Interviewer: The target is a STAS domain-containing protein from Dokdonia: MALQILECNGTFYITGKINSRTSNSFLTHFTHVLRKHEDEALTINIDKVSEIDRTGVETFKKLHTTATENQKEFSITGYGCKDIYYEFSYHKAA

The starting binder is a nanobody: DVQLQESGGGLVQAGGSLRLSCAASGSILDFAVLGWWRQAPGKEREFVARIFSNGHINLADSVKGRFTISIDSAENTLALQMNRLKPEDTAVYYCFALRLIRYWGQGTQVTVSS

Co-folded model of the target and the binder:
Amino acid sequence: MALQILECNGTFYITGKINSRTSNSFLTHFTHVLRKHEDEALTINIDKVSEIDRTGVETFKKLHTTATENQKEFSITGYGCKDIYYEFSYHKAA
Amino acid sequence: DVQLQESGGGLVQAGGSLRLSCAASGSILDFAVLGWWRQAPGKEREFVARIFSNGHINLADSVKGRFTISIDSAENTLALQMNRLKPEDTAVYYCFALRLIRYWGQGTQVTVSS
């Protein structure tokens, strides 16, 4: 239920659930980071993300678009909820 | 997963040119960022060039004016045109592709002799 965001050495570590209850604050936080942060990249570690629903996946899609608009790389590290990887690992375009 | 394979490396005299290519197993147009890093012996990997899906390009200061990055969508390849090569450009060159997960190729050796 709760969402915790910690920054360590330029990587943001997420603990908890990314769902309809938490997605707006998650999106608002990282949209701000992407627009004001001096670094050329945003890296989010998802090792401790226990759940993501459809709303949460759409949040990652929005951040991906925002990062491109601001000429920043947006990447994830770690092995979290499979639903994130499903949306970004299985491409029909090939 | 995405597999990336570099080609086009080799030995060239200073002042010469090389064109590196990176072939992808998935559609190269599906990535937010495509690019190149390089690693000289005993050094950390360093950024060389990247191209964003909206067409924006970044180049490292050390290669501006000499290197050009491009996408050939018909061949599904990323290219790095390297001109006026210097001995300092000697390195293993790695392509990468990023959507949310960053994928790397195995690398191709570029050696610039004086």
């Amino acid at each position: 239920m709760a969402l915790q965001i910690l920054e360590c050495n330029g990587t943001f570590y997420i603990t908890g659930k990314i769902n309809s209850r938490t997605s707006n604050s998650f999106l608002t936080h990282f949209t701000h980071v992407l627009r004001k942060h001096e670094d050329e990249a945003l890296t989010i570690n998802i090792d401790k993300v226990s759940e993501i629903d459809r709303t949460g996946v759409e949040t990652f899609k929005k951040l991906h678009t925002t990062a491109t608009e601001n000429q920043k790389e947006f990447s994830i590290t770690g092995y979290g909820c499979k639903d994130i990887y499903y949306e970004f690992s299985y491409h029909k375009a090939a | 997963d995405v597999q990336l394979q570099e080609s086009g490396g080799g030995l060239v005299q200073a002042g010469g040119s090389l064109r590196l290519s990176c072939a992808a197993s998935g559609s190269i147009l599906d990535f937010a960022v495509l690019g190149w890093w390089r690693q000289a012996p005993g050094k950390e990997r360093e950024f060389v060039a990247r191209i964003f899906s909206n067409g924006h390009i970044n180049l490292a200061d050390s290669v501006k004016g000499r290197f050009t990055i491009s996408i050939d969508s018909a061949e599904n390849t990323l290219a790095l045109q390297m001109n006026r090569l210097k001995p300092e450009d000697t390195a293993v060159y790695y392509c990468f592709a990023l959507r949310l997960i960053r994928y790397w190729g195995q690398g191709t050796q570029v050696t610039v002799s004086s």

How does it sit?

Designer: Numbering each chain sequentially, binder Arg50 in CDR2 forms salt bridges with target Glu40 and Glu73. In CDR3, Arg102 also pairs with Glu73, while Leu100 rests against target Phe74, Ile76 and Phe88 and hydrogen-bonds to Ile76, backbone to backbone. Every structure and binding verdict here is computed, not measured.

Interviewer: G26H and L29R change CDR1 residues with no lasting target contact. Is this variant predicted to bind more strongly?

Designer: Yes, it appears to, and it becomes the working design. Neither new residue makes steady contact, and binder Arg99 loses its backbone hydrogen bond to target His64, so the contacts don't explain the gain.

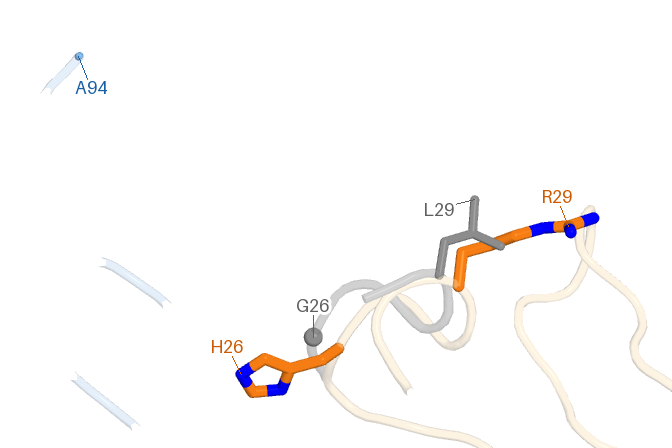
G26H and L29R with target Ala94, showing old side chains in gray, new ones in orange and target residues in blue. The close-ups each come from a single predicted structure, whose polar contacts are dashed; the text follows the consensus of the predictions, so the two can differ.

Interviewer: Take F52W, S53D, F96Y and R102L. Phe52 lies against target Gln71 and Lys72, Ser53 grazes Thr68, and Phe96 grazes Glu73, Arg102's partner. An upgrade?

Designer: No, a large predicted downgrade, with no reliable placement on the target. Losing the salt bridge may contribute.

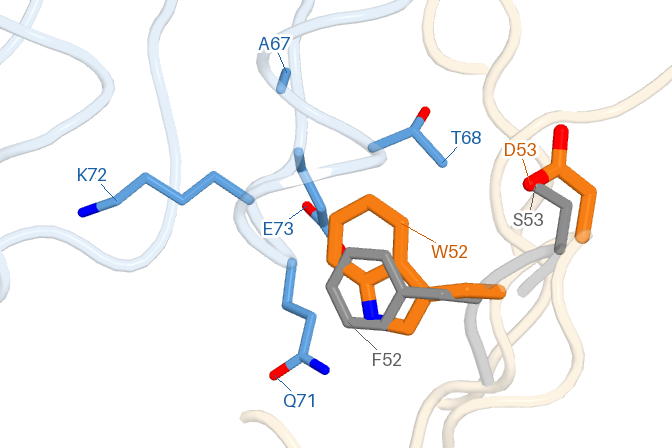
F52W and S53D with target Thr68, Gln71 and Lys72.

Interviewer: Binder Asn58 brushes target Glu40 and Gln71, and Leu98 lies over Glu73 and Ser75. Would you expect N58Y with L98K to loosen the hold?

Designer: Yes, sharply, and no convincing complex emerges. Lysine may suit that strand less well than a compact, nonpolar side chain.

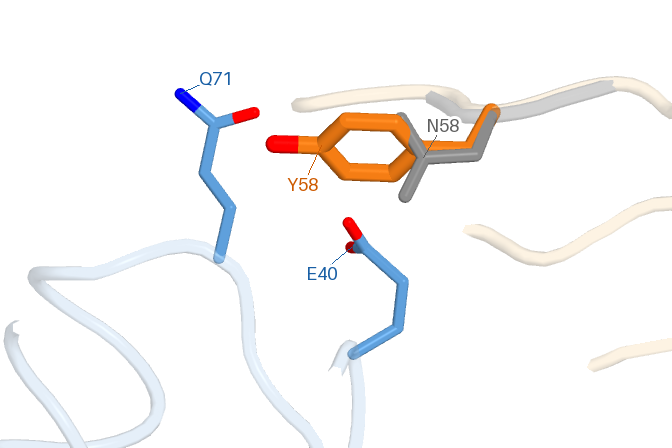
N58Y overlaid on the earlier pose, with target Glu40 and Gln71.

Interviewer: I'm considering ordering S27F with L100Y. Ser27 has no steady contact, while Leu100 touches target Phe74, Ile76, Ile84, Tyr85 and Phe88. Better or worse?

Designer: Better; predicted binding improves, and both mutations carry forward. Tyr100 keeps the backbone bond and trades target Ile84 and Tyr85 for Lys61 and His64. Phe27 skims target Tyr90, and binder Arg99 regains its His64 bond. The tyrosine's reach to the helix may help, though its effect isn't isolated.

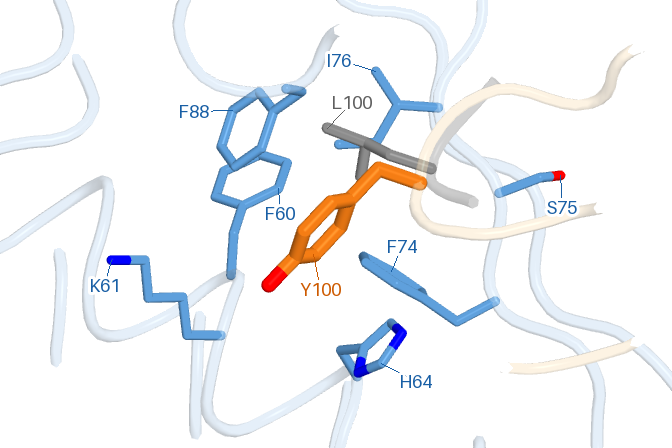
L100Y with target Lys61, His64, Phe74, Ile76 and Phe88.

Interviewer: R50L and H56G replace the arginine bridging target Glu40 and Glu73 and a histidine resting on target Gln71. Is stronger binding predicted?

Designer: No, it appears far weaker, without a dependable pose. Leucine cannot pair with the glutamates and glycine has no side chain to pack, so either could be responsible.

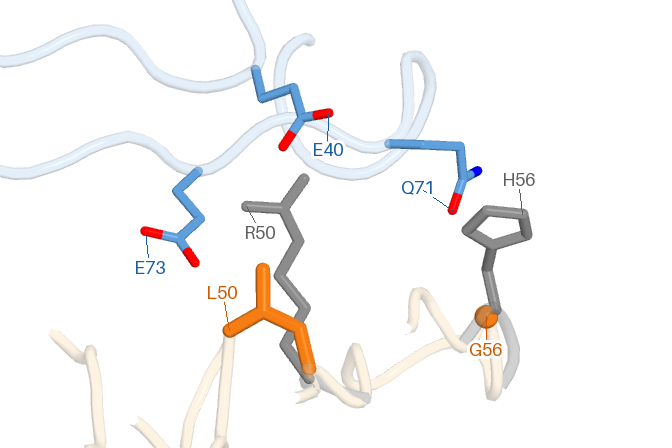
R50L and H56G overlaid on the earlier pose, with target Glu40, Gln71 and Glu73.

Interviewer: Leu98 covers target Glu73 and Ser75, and Arg102 pairs with that glutamate. Is L98V with R102Y an upgrade?

Designer: No, a steep downgrade in the prediction, leaving the placement uncertain. Valine's shorter reach and tyrosine's lack of charge plausibly weaken the grip around Glu73.

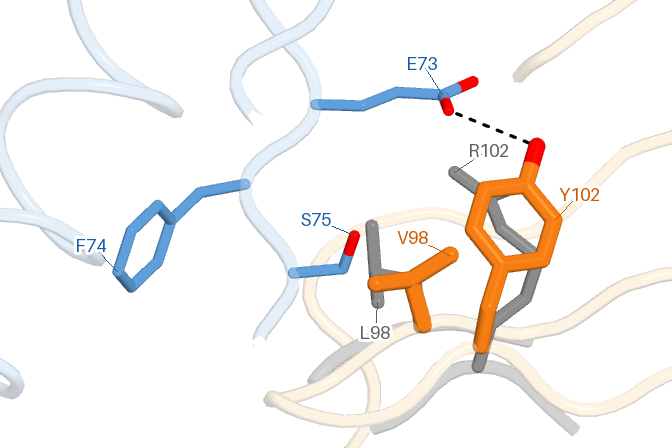
R102Y and L98V with target Glu73, Phe74 and Ser75.

Interviewer: Tyr100 touches target Lys61, His64 and the hydrophobic patch around Phe74, while Tyr103 skims target Ser89 and Tyr90. Would you expect Y100I with Y103Q to loosen the hold?

Designer: Yes, the modelled hold loosens greatly. Ile100 keeps the patch and backbone bond, exchanging Lys61 and His64 for target Phe60 and Tyr85, and Gln103 grazes Tyr85. These contacts don't readily explain so large a drop.

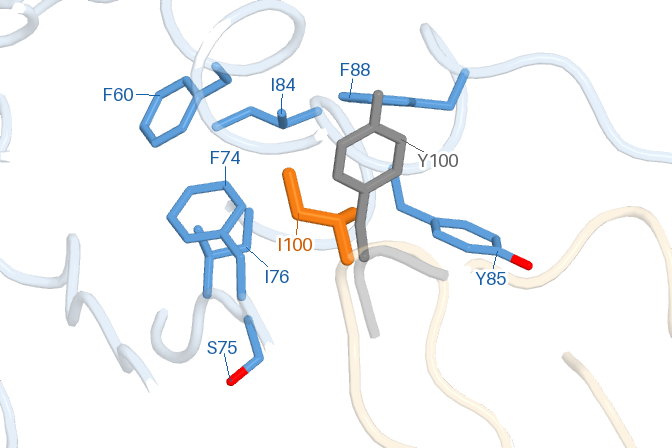
Y100I with target Phe60, Phe74, Ile76, Tyr85 and Phe88.

Interviewer: Suppose I order F52L, F96P, L98R and R102M together. Phe52 meets target Gln71 and Lys72, and the others all contact Glu73. Better or worse?

Designer: Much worse; predicted binding drops and no clear pose remains. Methionine cannot form the salt bridge, and proline may distort the base of CDR3.

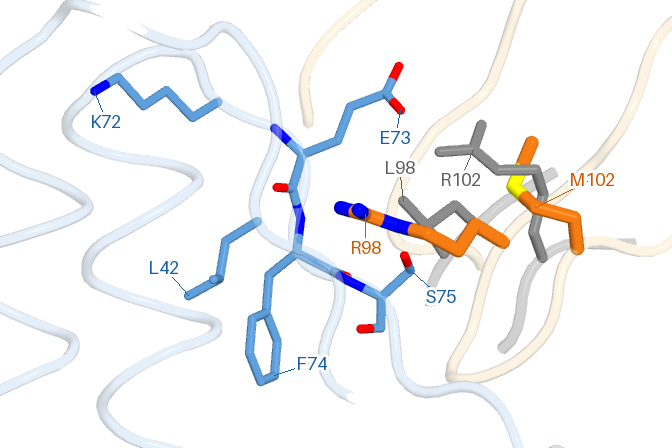
L98R and R102M overlaid on the earlier pose, with target Glu73 and Ser75.

Interviewer: Phe31 leans on target Tyr90, and Arg50 both presses against and pairs with the two target glutamates. Is F31W with R50K predicted to bind more strongly?

Designer: No, much more weakly. Trp31 keeps Tyr90, and Lys50 keeps both salt bridges but loses the packing. Binder Tyr100 also loses target Lys61. Arginine's broad, flat tip may offer more than charge, although the tryptophan could share the blame.

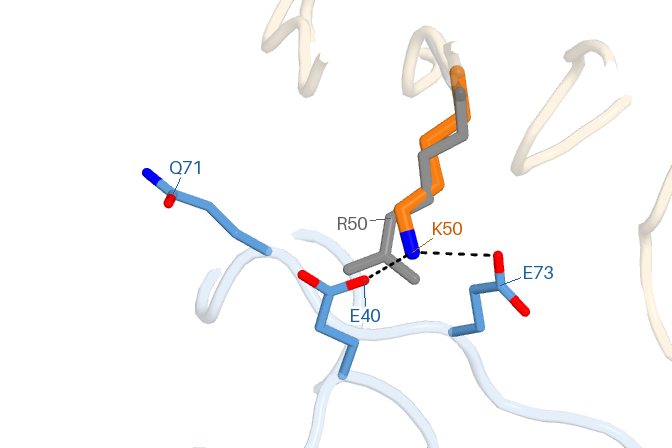
R50K with target Glu40, Gln71 and Glu73.

Interviewer: Consider F31K, H56F, R99H and Y100V. On the target, Phe31 touches Tyr90, His56 touches Gln71, Arg99 has its backbone bond to His64, and Tyr100 spans the patch, Lys61 and His64. An upgrade?

Designer: Yes, a predicted upgrade, and the new working design. Lys31 now makes a backbone hydrogen bond to target His64, against which His99 rests. Phe56 retains Gln71. Val100 keeps its backbone bond and nestles among target Phe60, Phe74, Ile76 and Phe88, while binder Ile101 gains Ile76. The fit may be snugger, but no single mutation can take the credit.

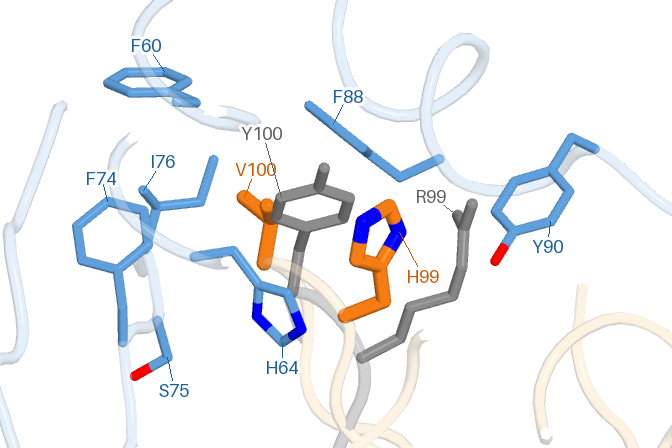
Y100V and R99H with target Phe60, His64, Phe74, Ile76 and Phe88.

Interviewer: R50H and R102E replace both arginines that pair with target Glu73. Would you expect a looser hold?

Designer: Yes, far looser, with no trustworthy pose predicted. Histidine is mostly neutral, and the new glutamate probably repels Glu73.

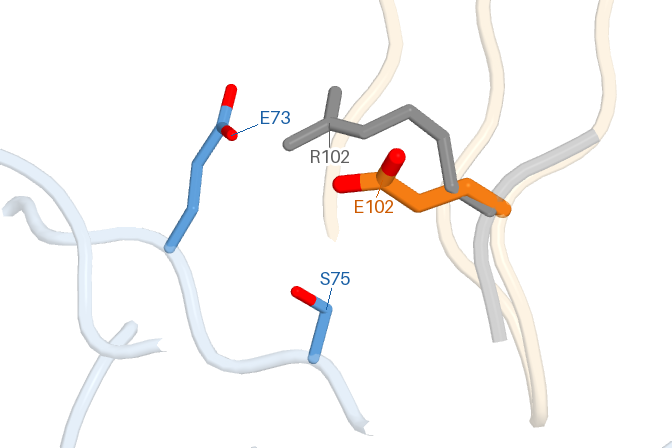
R102E overlaid on the earlier pose, with target Glu73 and Ser75.

Interviewer: What about ordering F96Y with V100Y? Phe96 only brushes target Glu73, and Val100 occupies the hydrophobic patch. Better or worse?

Designer: Neither; predicted binding is about the same, so the working design stays. Tyr96 hydrogen-bonds to Glu73 and Tyr100 reaches target Lys61 and His64, but the Phe60 contact and binder Lys31's backbone bond disappear. Gains and losses may cancel.

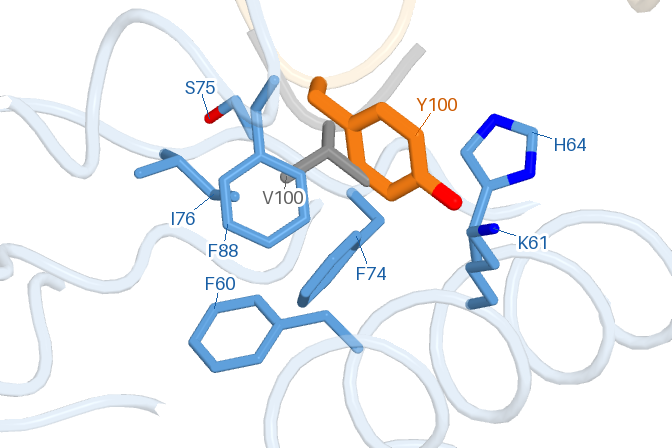
V100Y with target Phe60, Lys61, His64 and Phe74.

Interviewer: Ala32 lightly touches target His64, and Arg102 pairs with Glu73. Is A32S with R102E predicted to bind more strongly?

Designer: No, it appears far weaker and has no settled placement. Reversing the charge beside Glu73 seems a likelier cause than adding a small hydroxyl.

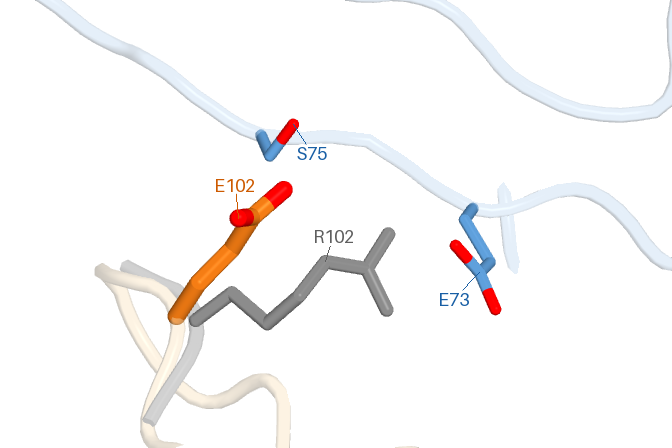
R102E laid onto the earlier pose beside target Glu73 and Ser75.

Interviewer: Phe27 skims target Tyr90, and Leu98 covers Glu73 and Ser75. Is F27L with L98R an upgrade?

Designer: No, a major predicted downgrade, with no credible pose. Even beside a glutamate, position 98 may need leucine's shape more than a positive charge.

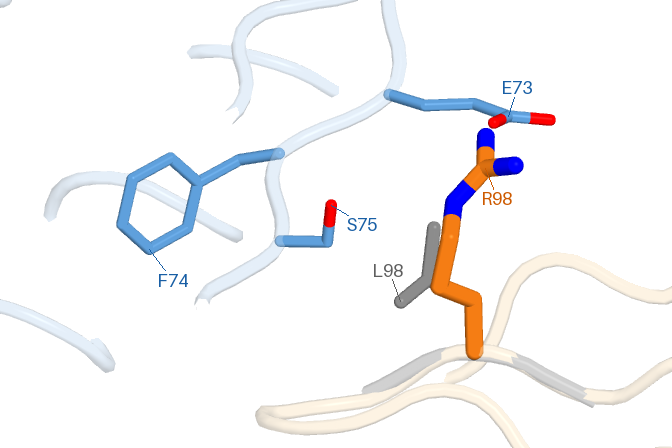
L98R overlaid on the earlier pose, with target Glu73, Phe74 and Ser75.

Interviewer: Take F27W, R50S, S53D and N58Y. Arg50 bridges the target glutamates, and the others graze target Tyr90, Thr68 and Gln71 respectively. Would you expect the hold to loosen?

Designer: Yes, severely, and the prediction cannot place the binder with confidence. Losing Arg50's salt bridges is a plausible cause.

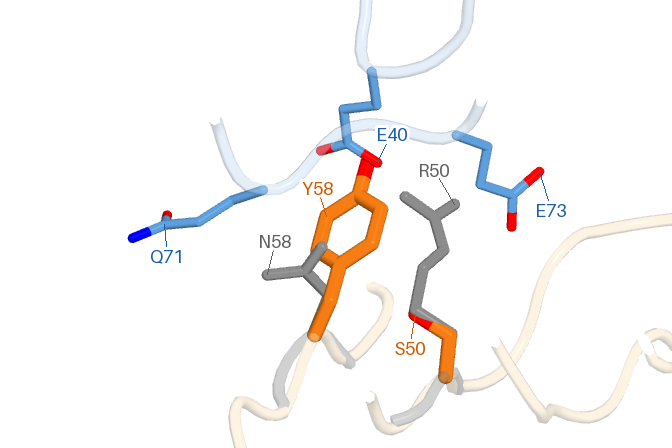
R50S and N58Y overlaid on the earlier pose, with target Glu40, Gln71 and Glu73.

Interviewer: I'm weighing an order for R50V with F56L. Arg50 holds target Glu40 and Glu73, and Phe56 rests on Gln71. Better or worse?

Designer: Far worse; computed binding drops and the pose is unresolved. Short, uncharged valine presumably leaves Glu40 without its partner.

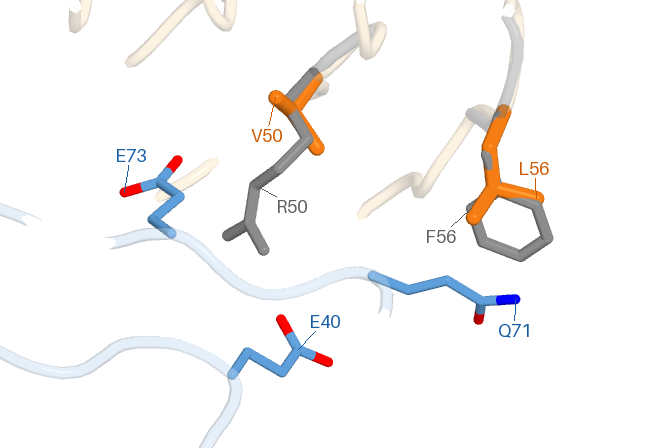
R50V and F56L overlaid on the earlier pose, with target Glu40, Gln71 and Glu73.

Interviewer: Consider F52W, N58L, F96Y and L98H. On the target, Phe52 touches Thr68, Gln71 and Lys72, Asn58 grazes Gln71, Phe96 grazes Glu73, and Leu98 covers Glu73 and Ser75. Is stronger binding predicted?

Designer: No, it appears much weaker, with no well-defined complex. Tryptophan may crowd the target loop, or histidine may fit the strand poorly.

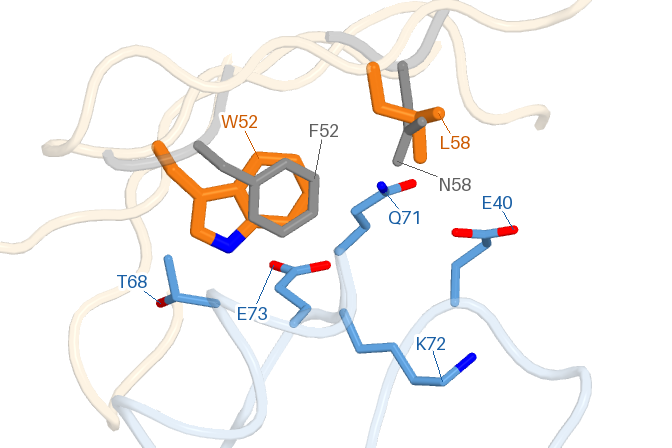
F52W and N58L with target Glu40, Thr68, Gln71 and Lys72.

Interviewer: Which design comes out best?

Designer: The one carrying G26H, S27F, L29R, F31K, H56F, R99H and L100V relative to the start. It is predicted to bind far better, with a moderately confident interface.

Its sequence is: DVQLQESGGGLVQAGGSLRLSCAASHFIRDKAVLGWWRQAPGKEREFVARIFSNGFINLADSVKGRFTISIDSAENTLALQMNRLKPEDTAVYYCFALHVIRYWGQGTQVTVSS

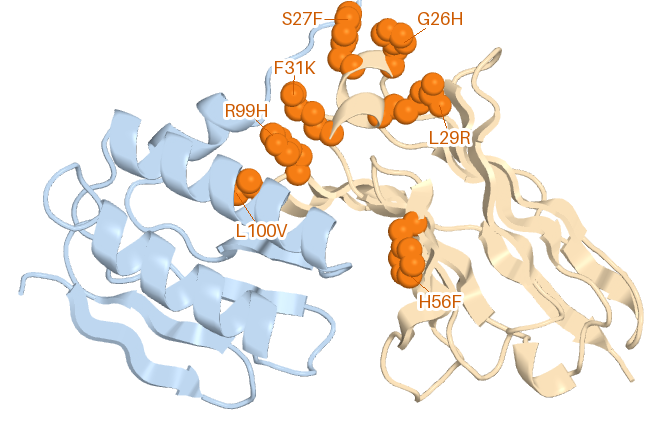
The final complex, with the target pale blue, the binder pale orange and side chains that differ from the start as orange spheres.

Interviewer: What does this target want from a binder?

Designer: The predictions favor arginines at binder positions 50 and 102 against target Glu73, with Arg50 also reaching Glu40. They favor Leu98 over the target strand, Phe52 against target Gln71 and Lys72, and a ring at 56 against Gln71. Binder position 100 needs to pack into the hydrophobic patch and keep its backbone bond to target Ile76; valine and tyrosine both serve, with binder Ile101 alongside. Binder positions 31 and 99, around target His64, allow some change.

They disfavor replacing Arg50, even with lysine, or disturbing Phe52, Leu98 or Arg102, for instance by setting an acid opposite target Glu73. Because mutations always come in groups here, these preferences are inferences from recurring patterns.